# Side-chain recognition between a minibinder and a bacterial DUF2293 protein

The target, a bacterial DUF2293 domain-containing protein: MNRREAIESAVRILAPRIPRHEFEAVTDHALGSRGLHAASPETAAWLSLTAYIRHRLTDYDDLLNDGYDMESARFFVLDDMNGILEEWGSPRRVQAEDEPE

The starting binder, 78 residues long: MTHRELVKELKELDRKLHRKLRAVKDSKKEEDKKIVKEIEELQKQMMFWMKEPEATDDVIKQLKKLLKEAQKLVAKVD

The predicted pose of the binder on its target:
């Protein structure tokens, strides 16, 4: 199994009902991100999935532009992120202190 | 109101107050300096109580108090 196929498999396990557009974007980010090259496919999939949700599907970047620090912004969007994970069927949830930057 | 609903409403009010704070934070007008101080003090209390992990009766009581205070301040500065 090549790395792309391993990441795709991991994303489908982490988010079984992820829409096709988001699936492709998350997979491409996990493969293309320099910071994720050495990560396991499972770790790369999770970090890319949560980064996509945070930056594209919540108000996180708007909060940063409004002058909130990262810790506060992560707290503000936590419920929204977990709601999206629930909607996509994920068995996993994010906690504010567990998120890398 | 549930704990979850209170926190959601407080987050929305916090954002409104924060936008006003940023708009007037560097003003030298005395009225604006008082508004900045009021907003900063209220945001500090709101963040403290919203972050409490257990939704005890005391936490819910404090969040309800802060909701009323935040609504009043938003109306005052809006």
């Amino acid at each position: 199994m090549n790395r792309r196929e391993a990441i795709e498999s991991a994303v489908r396990i982490l988010a079984p009902r992820i829409p096709r557009h988001e699936f492709e974007a998350v997979t491409d980010h996990a493969l293309g991100s320099r910071g994720l090259h050495a990560a396991s496919p499972e770790t790369a999939a999770w970090l890319s999935l949560t980064a996509y949700i945070r930056h594209r599907l919540t108000d996180y970047d708007d909060l940063l532009n409004d002058g909130y620090d990262m810790e506060s912004a992560r707290f503000f969007v936590l419920d929204d992120m977990n709601g999206i994970l629930e909607e996509w069927g994920s068995p996993r949830r994010v906690q504010a202190e567990d998120e890398p930057e | 109101m549930t704990h979850r609903e209170l926190v959601k409403e407080l987050k929305e009010l916090d954002r409104k107050l924060h936008r006003k704070l940023r708009a007037v934070k560097d003003s030298k007008k005395e009225e604006d300096k008082k508004i900045v101080k009021e907003i900063e003090e209220l945001q500090k209390q709101m963040m403290f109580w919203m972050k409490e992990p257990e939704a005890t009766d005391d936490v819910i009581k404090q969040l309800k108090k802060l909701l009323k205070e935040a609504q009043k301040l938003v109306a005052k500065v809006d």

The site on the target is mostly helical. It combines nonpolar and aromatic side chains (Leu63, Tyr68, Phe75, Phe76) with acidic ones (Asp59, Asp62, Asp66, Glu71, Asp79). The binder meets it with Lys11, Asp14, Arg15, His18 and Arg22 from its first helix, and Met47, Met50 and Lys51 from its second. All mutations are made in the binder.

The structures are predictions, and every change in binding is computed from them rather than measured.

## Step 1. Lys11 and Arg22

Methionine in place of Lys11, with lysine in place of Arg22, leaves predicted affinity about the same. Methionine still lies against the target's Phe75 and Phe76 but loses the hydrogen bond to the Phe76 backbone. Lys22 trades hydrogen bonds to the target backbone for a salt bridge with Asp66. Elsewhere, the binder's Arg4 gains a bridge to Asp79 while Arg15 loses its bridge to Asp66, so gains may offset losses. Neither mutation is kept.

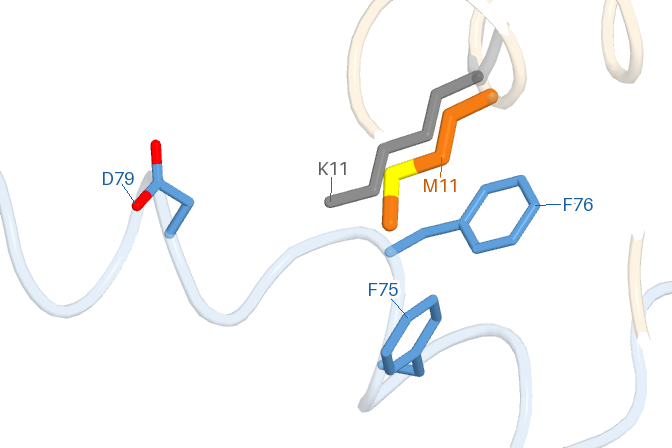
Methionine (orange) in place of Lys11 (gray), with the target's Phe75, Phe76 and Asp79 (blue). Only one of the repeated predictions is pictured each time, with dashes for its possible hydrogen bonds; only those that persist from model to model count as bonds in the text.

## Step 2. Asp78

Serine in place of the binder's Asp78 is predicted to make little difference to binding. Neither residue holds a contact with the target from this end of the chain, and the starting design stays.

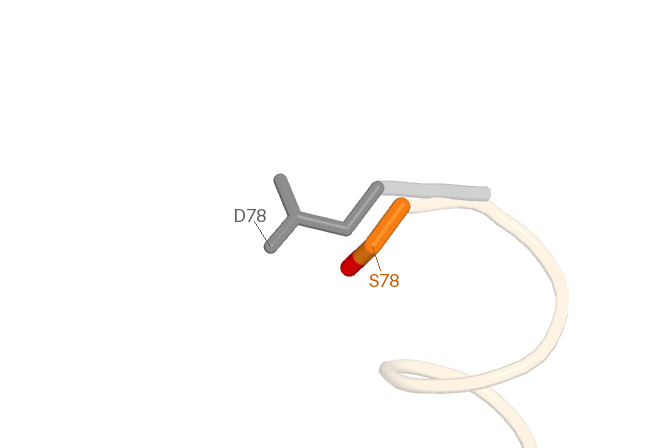
Serine in place of Asp78, with no target residue near enough to draw.

## Step 3. Arg15

Phenylalanine in place of Arg15 is predicted to destabilize the complex severely and is set aside. Arginine lies against the target's Leu63 and Phe76 while pairing with Asp59 and Asp66. The variant cannot be placed reliably, but a likely cause is that an uncharged ring cannot replace those salt bridges.

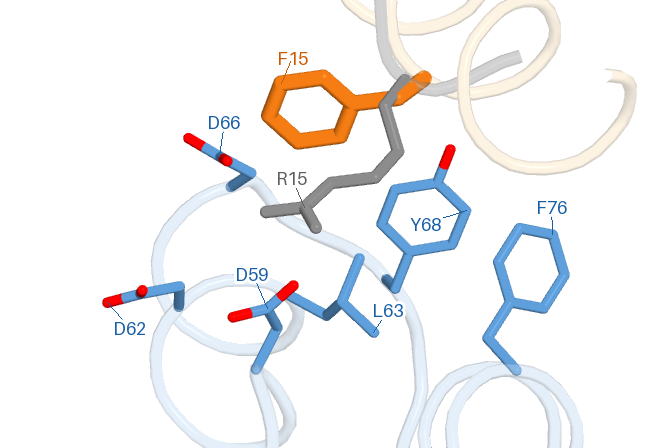
Phenylalanine in place of Arg15, among the target's Asp59, Leu63, Asp66 and Phe76.

## Step 4. Arg15 and His18

With leucine in place of Arg15 and tryptophan in place of His18, predicted affinity falls steeply, and both are dropped. His18 ordinarily rests against the target's Tyr68 and hydrogen-bonds to the backbone of Asp66. Lost charge or added bulk could be responsible, but the modelled arrangement is too uncertain to tell.

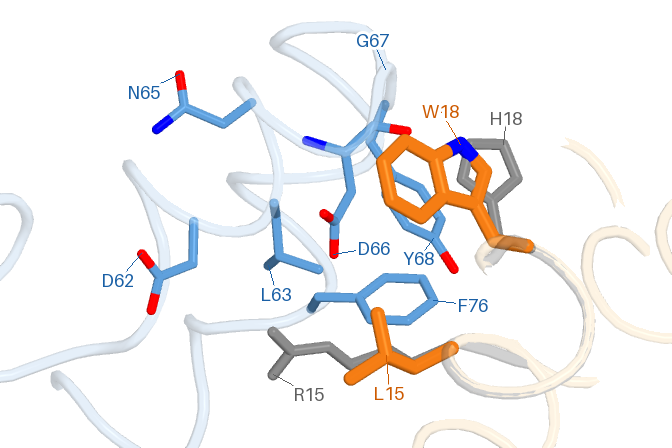
Leucine in place of Arg15 and tryptophan in place of His18, overlaid on the earlier pose near the target's Leu63, Asp66, Tyr68 and Phe76.

## Step 5. Arg4 and Arg22

Serine in place of Arg4 and lysine in place of Arg22 are predicted to weaken binding and are not retained. Serine gives up a marginal contact with the target's Asp79, and Lys22 again exchanges hydrogen bonds for a salt bridge with Asp66. The binder's Asp14 also loses its backbone hydrogen bond to Tyr68, and Met47 leaves Phe75. Neither mutation can be blamed individually.

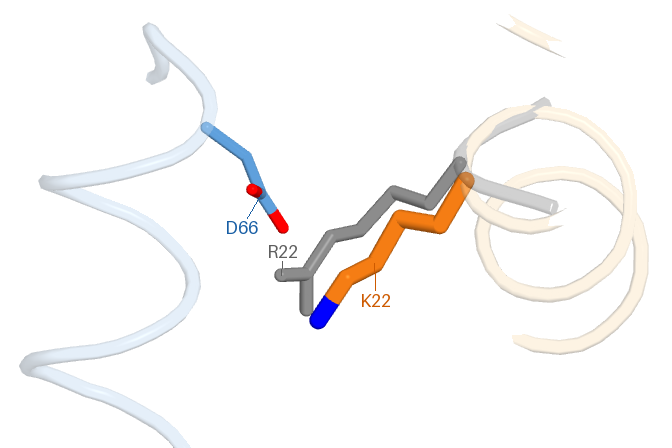
Lysine in place of Arg22 beside the target's Asp66, with the old binder overlaid on the new pose.

## Step 6. Glu52 and Asp58

Glutamine in place of Glu52 and glutamate in place of Asp58 are predicted to strengthen binding. These binder positions, in a loop and the third helix respectively, have no lasting contact with the target before or after, so contacts do not explain the gain. Both mutations enter the best design so far.

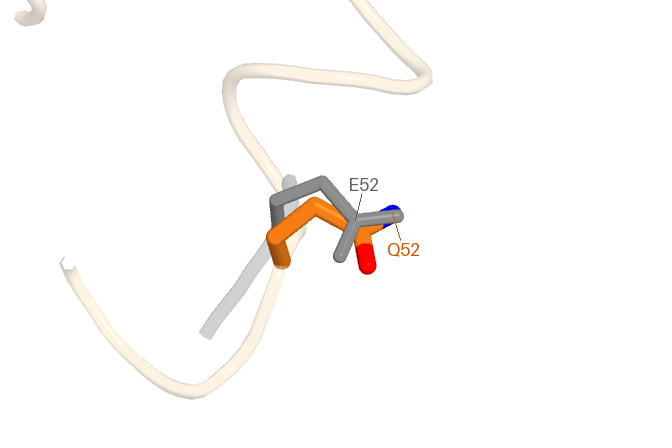
Glutamine in place of Glu52, with no target residue close enough to show.

## Step 7. His18 and Lys51

Tyrosine in place of His18, together with tryptophan in place of Lys51, is predicted to impair binding greatly. Lys51 normally lies against the target's Phe75 and pairs with Glu71. Tryptophan cannot form that ion pair, and tyrosine may fit poorly beside Asp66, although no dependable structure confirms either cause. The pair is discarded.

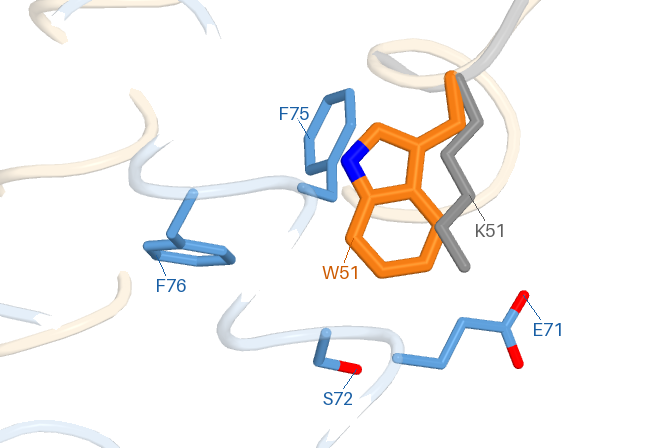
Tryptophan in place of Lys51, overlaid on the earlier pose beside the target's Glu71, Ser72, Phe75 and Phe76.

## Step 8. Lys11 and Lys51

With leucine in place of Lys11 and methionine in place of Lys51, predicted affinity falls. Leu11 reaches the target's Leu63, Tyr68 and Phe76, and Met51 meets Ser72, Phe75 and Phe76. However, the hydrogen bonds from Lys11 to the backbone of Phe75 and Phe76 disappear, as does the Glu71 salt bridge, and the binder's Glu12 nears the like-charged Asp59. The new packing apparently cannot repay these costs, and both lysines stay.

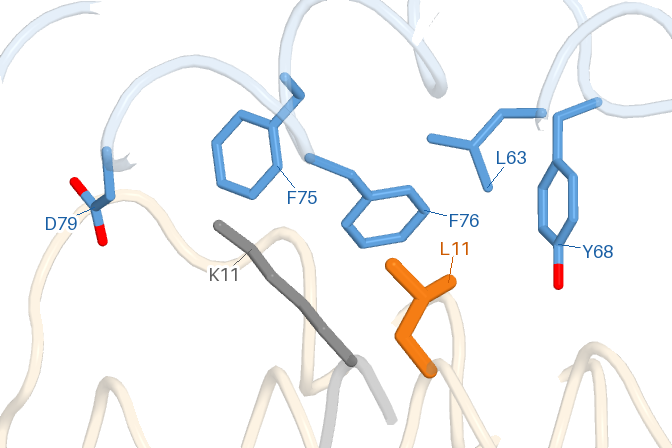
Leucine in place of Lys11, with the target's Leu63, Tyr68, Phe75 and Phe76.

## Step 9. Lys51

Leucine in place of Lys51 is predicted to destabilize the complex sharply and is rejected. The variant has no well-defined position on the target. Leucine offers a nonpolar surface but no charge, so this single mutation suggests that pairing with the target's Glu71 matters.

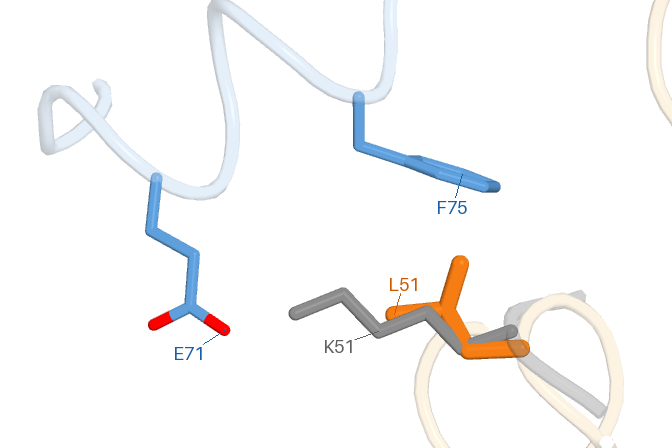
Leucine in place of Lys51, overlaid on the earlier pose near the target's Glu71 and Phe75.

## Step 10. His18 and Arg19

Leucine in place of His18 and histidine in place of Arg19 bring a large fall in predicted affinity, and neither is kept. The binder's Arg19 has no regular partner on the target, whereas leucine cannot supply the hydrogen bond from His18 to Asp66. That hints at position 18, but the mutations are untested separately and the resulting geometry is uncertain.

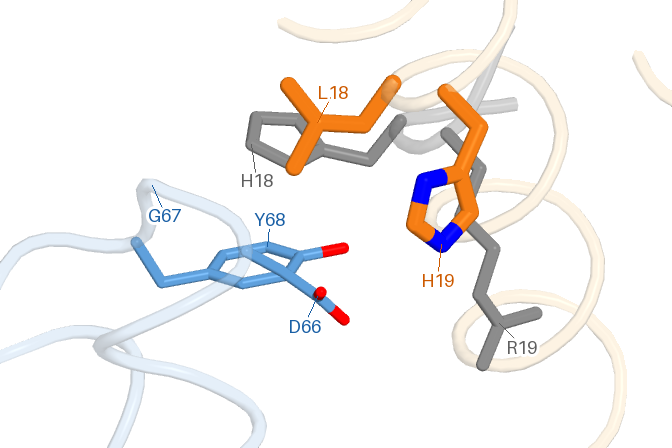
Leucine in place of His18 and histidine in place of Arg19, near the target's Asp66, Gly67 and Tyr68.

## Step 11. Gln43

Lysine in place of Gln43 is predicted to stabilize the complex. Both side chains only graze the target's Tyr68 from the binder's second helix, so direct contacts offer no explanation. Added positive charge may suit the acidic site at longer range. Lys43 joins the best design so far.

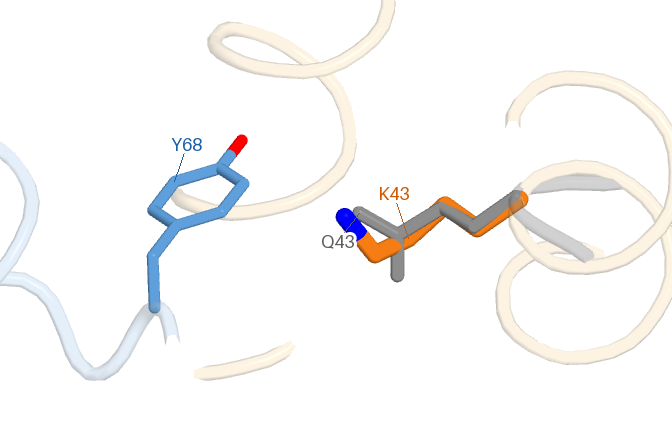
Lysine in place of Gln43, near the target's Tyr68.

## Step 12. Lys11 and Arg15

Leucine in place of Lys11, combined with tyrosine in place of Arg15, is predicted to weaken binding drastically. No trustworthy arrangement emerges. The loss plausibly reflects removal of the amine that bonds to the target backbone and of the charge that pairs with its Asp59. The best design so far is unchanged.

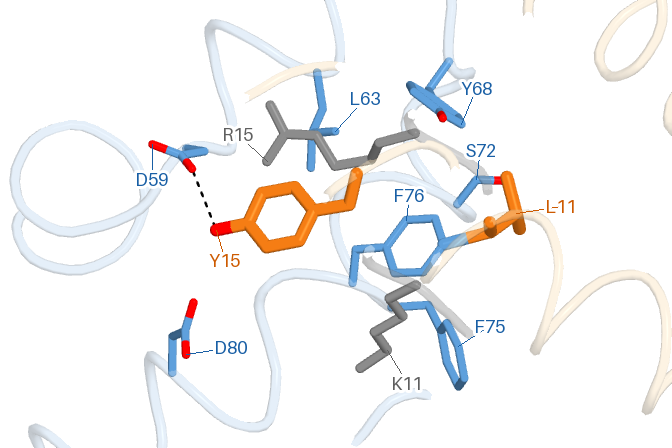
Leucine in place of Lys11 and tyrosine in place of Arg15, with the target's Asp59, Leu63, Tyr68, Phe75 and Phe76.

## Step 13. Lys11

With tyrosine in place of Lys11, predicted affinity falls a long way. Tyrosine hydrogen-bonds to the target's Asp59 and touches Leu63 and Phe76, but abandons the backbone of Phe75 and Phe76. The binder's Arg15 also loses contact with Phe76. A hydrogen bond elsewhere seems a poor substitute for those of lysine, which is retained.

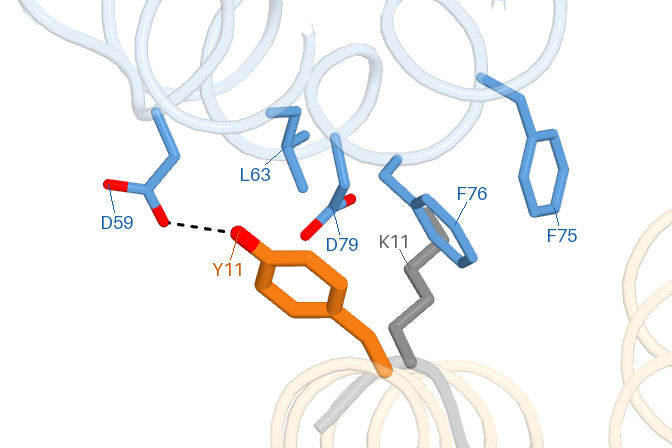
Tyrosine in place of Lys11, among the target's Asp59, Leu63, Phe75 and Phe76.

## Step 14. Val7 and Lys11

Tryptophan in place of Val7 and asparagine in place of Lys11 are predicted to impair binding severely, and both are dropped. Val7 only brushes the target's Phe75. Tryptophan might crowd that spot, and asparagine may be too short to reach the backbone as lysine does, but the modelled complex is too doubtful to decide.

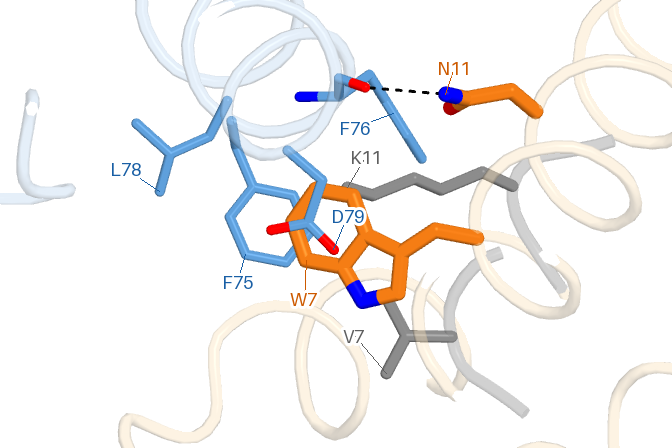
Tryptophan in place of Val7 and asparagine in place of Lys11, beside the target's Phe75, Phe76, Leu78 and Asp79.

## Step 15. Asp14 and Asp78

Histidine in place of Asp14 and serine in place of Asp78 are predicted to improve binding, and both are carried forward. His14 preserves aspartate's hydrogen bonding to the target's Tyr68 and its contact with Phe76. It also packs against Tyr68, as Arg15 now does, although Arg22 loses a salt bridge with Asp66. Since Ser78 alone is neutral in step 2, histidine is the likelier contributor, perhaps because a polar ring suits these aromatic neighbours.

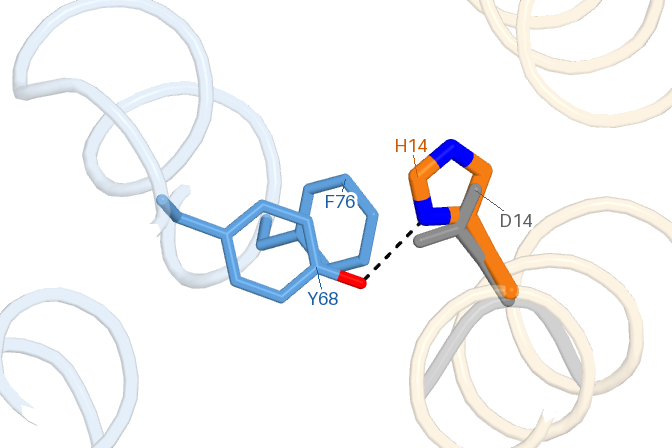
Histidine in place of Asp14, with the target's Tyr68 and Phe76.

## Step 16. Lys11 and Lys51

Arginine in place of Lys11 and valine in place of Lys51 lower predicted affinity greatly. Arg11 keeps the charge and still touches the target's Phe76, but loses Phe75 and the hydrogen bonds to the backbone. The short Val51 engages neither Glu71 nor Phe75. Either loss could matter, and the pair is set aside.

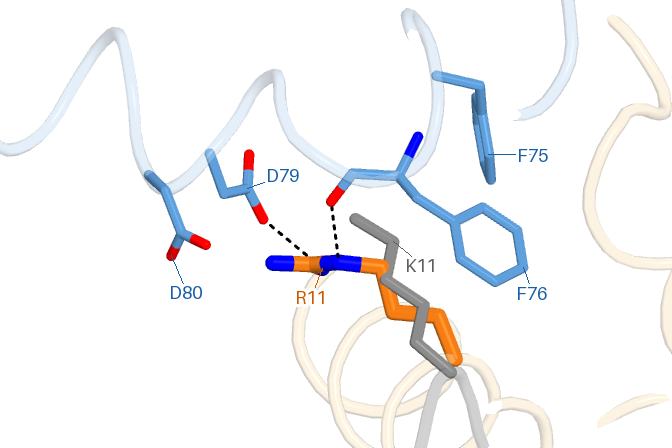
Arginine in place of Lys11, near the target's Phe75, Phe76, Asp79 and Asp80.

## Step 17. Arg15 and His18

Glutamate in place of Arg15, with tryptophan in place of His18, is predicted to destabilize the complex strongly. Glu15 puts a negative charge near the target's Asp59, and the binder shifts. Trp18 finds broad contact and a hydrogen bond to Asp66, while the binder's Arg19 and Arg22 pair with Asp59 and Asp66, respectively. These gains apparently fail to offset the repulsion and the lost hydrogen bonds of His14 and Arg22. Neither mutation is kept.

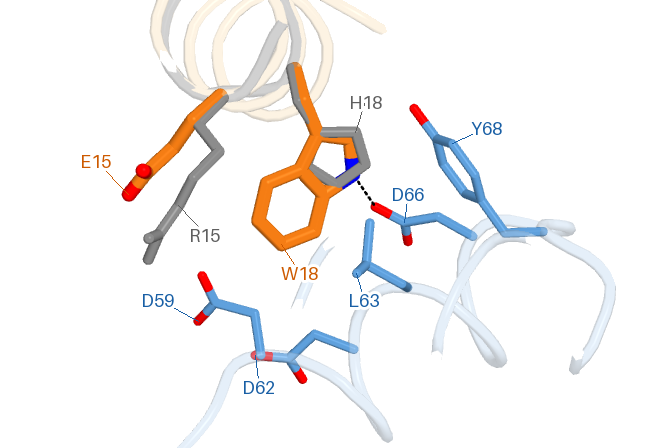
Glutamate in place of Arg15 and tryptophan in place of His18 near the target's Asp59, Asp62, Leu63, Asp66 and Tyr68, with the old binder overlaid on the new pose.

## Step 18. Arg22

With glutamine in place of Arg22, predicted affinity holds roughly steady. Arginine hydrogen-bonds to the backbone of the target's Asp66, whereas glutamine only skims that residue, suggesting that the bond contributes little. Arg22 stays.

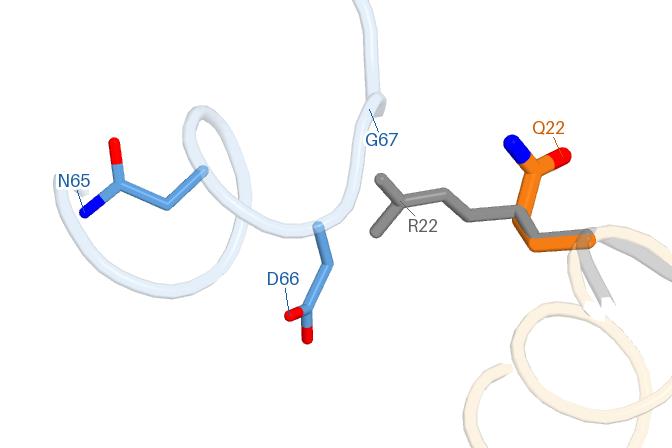
Glutamine in place of Arg22, beside the target's Asn65, Asp66 and Gly67.

## The resulting design

The best design overall: MTHRELVKELKELHRKLHRKLRAVKDSKKEEDKKIVKEIEELKKQMMFWMKQPEATDEVIKQLKKLLKEAQKLVAKVS

It carries His14, Lys43, Gln52, Glu58 and Ser78. Its interface is modelled with confidence, and its predicted binding is far stronger than that of the start.

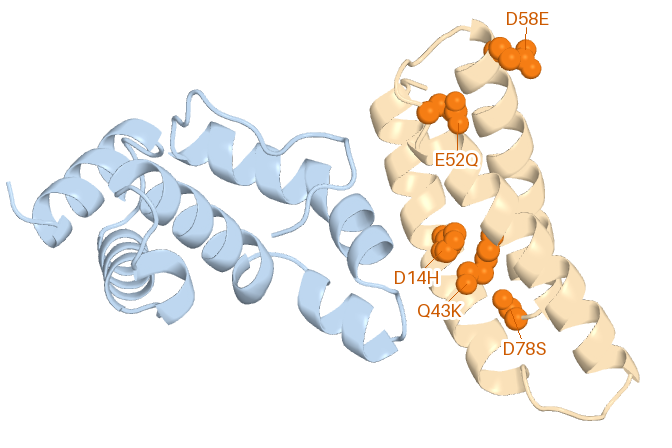
The final complex, with the target pale blue, the binder pale orange and the side chains that differ from the start as orange spheres.

## What this target wants from a binder

The predictions favor side chains that combine packing with a polar interaction. Lys11 lies against the target's Phe75 and Phe76 and bonds to their backbone. Arg15 contacts Leu63, Tyr68 and Phe76 while pairing with Asp59 and Asp66, and Lys51 links Phe75 with Glu71. Histidines at binder positions 14 and 18 suit the region around Tyr68, although the evidence for each comes from paired mutations.

The binder's Met47 and Met50 add nonpolar contact with the phenylalanines but are never varied, and position 22 tolerates glutamine. Outside the main contacts, the predictions favor Lys43 and the combination of Gln52 with Glu58, for reasons that remain unclear.

The changes to avoid, on these predictions, are nonpolar or aromatic replacements for Arg15 and Lys51, tyrosine at position 11, and an acid facing the target's Asp59. Methionine at position 11 is tolerated in one pairing, but no variant that replaces Lys11, Arg15, His18 or Lys51 is predicted to improve binding.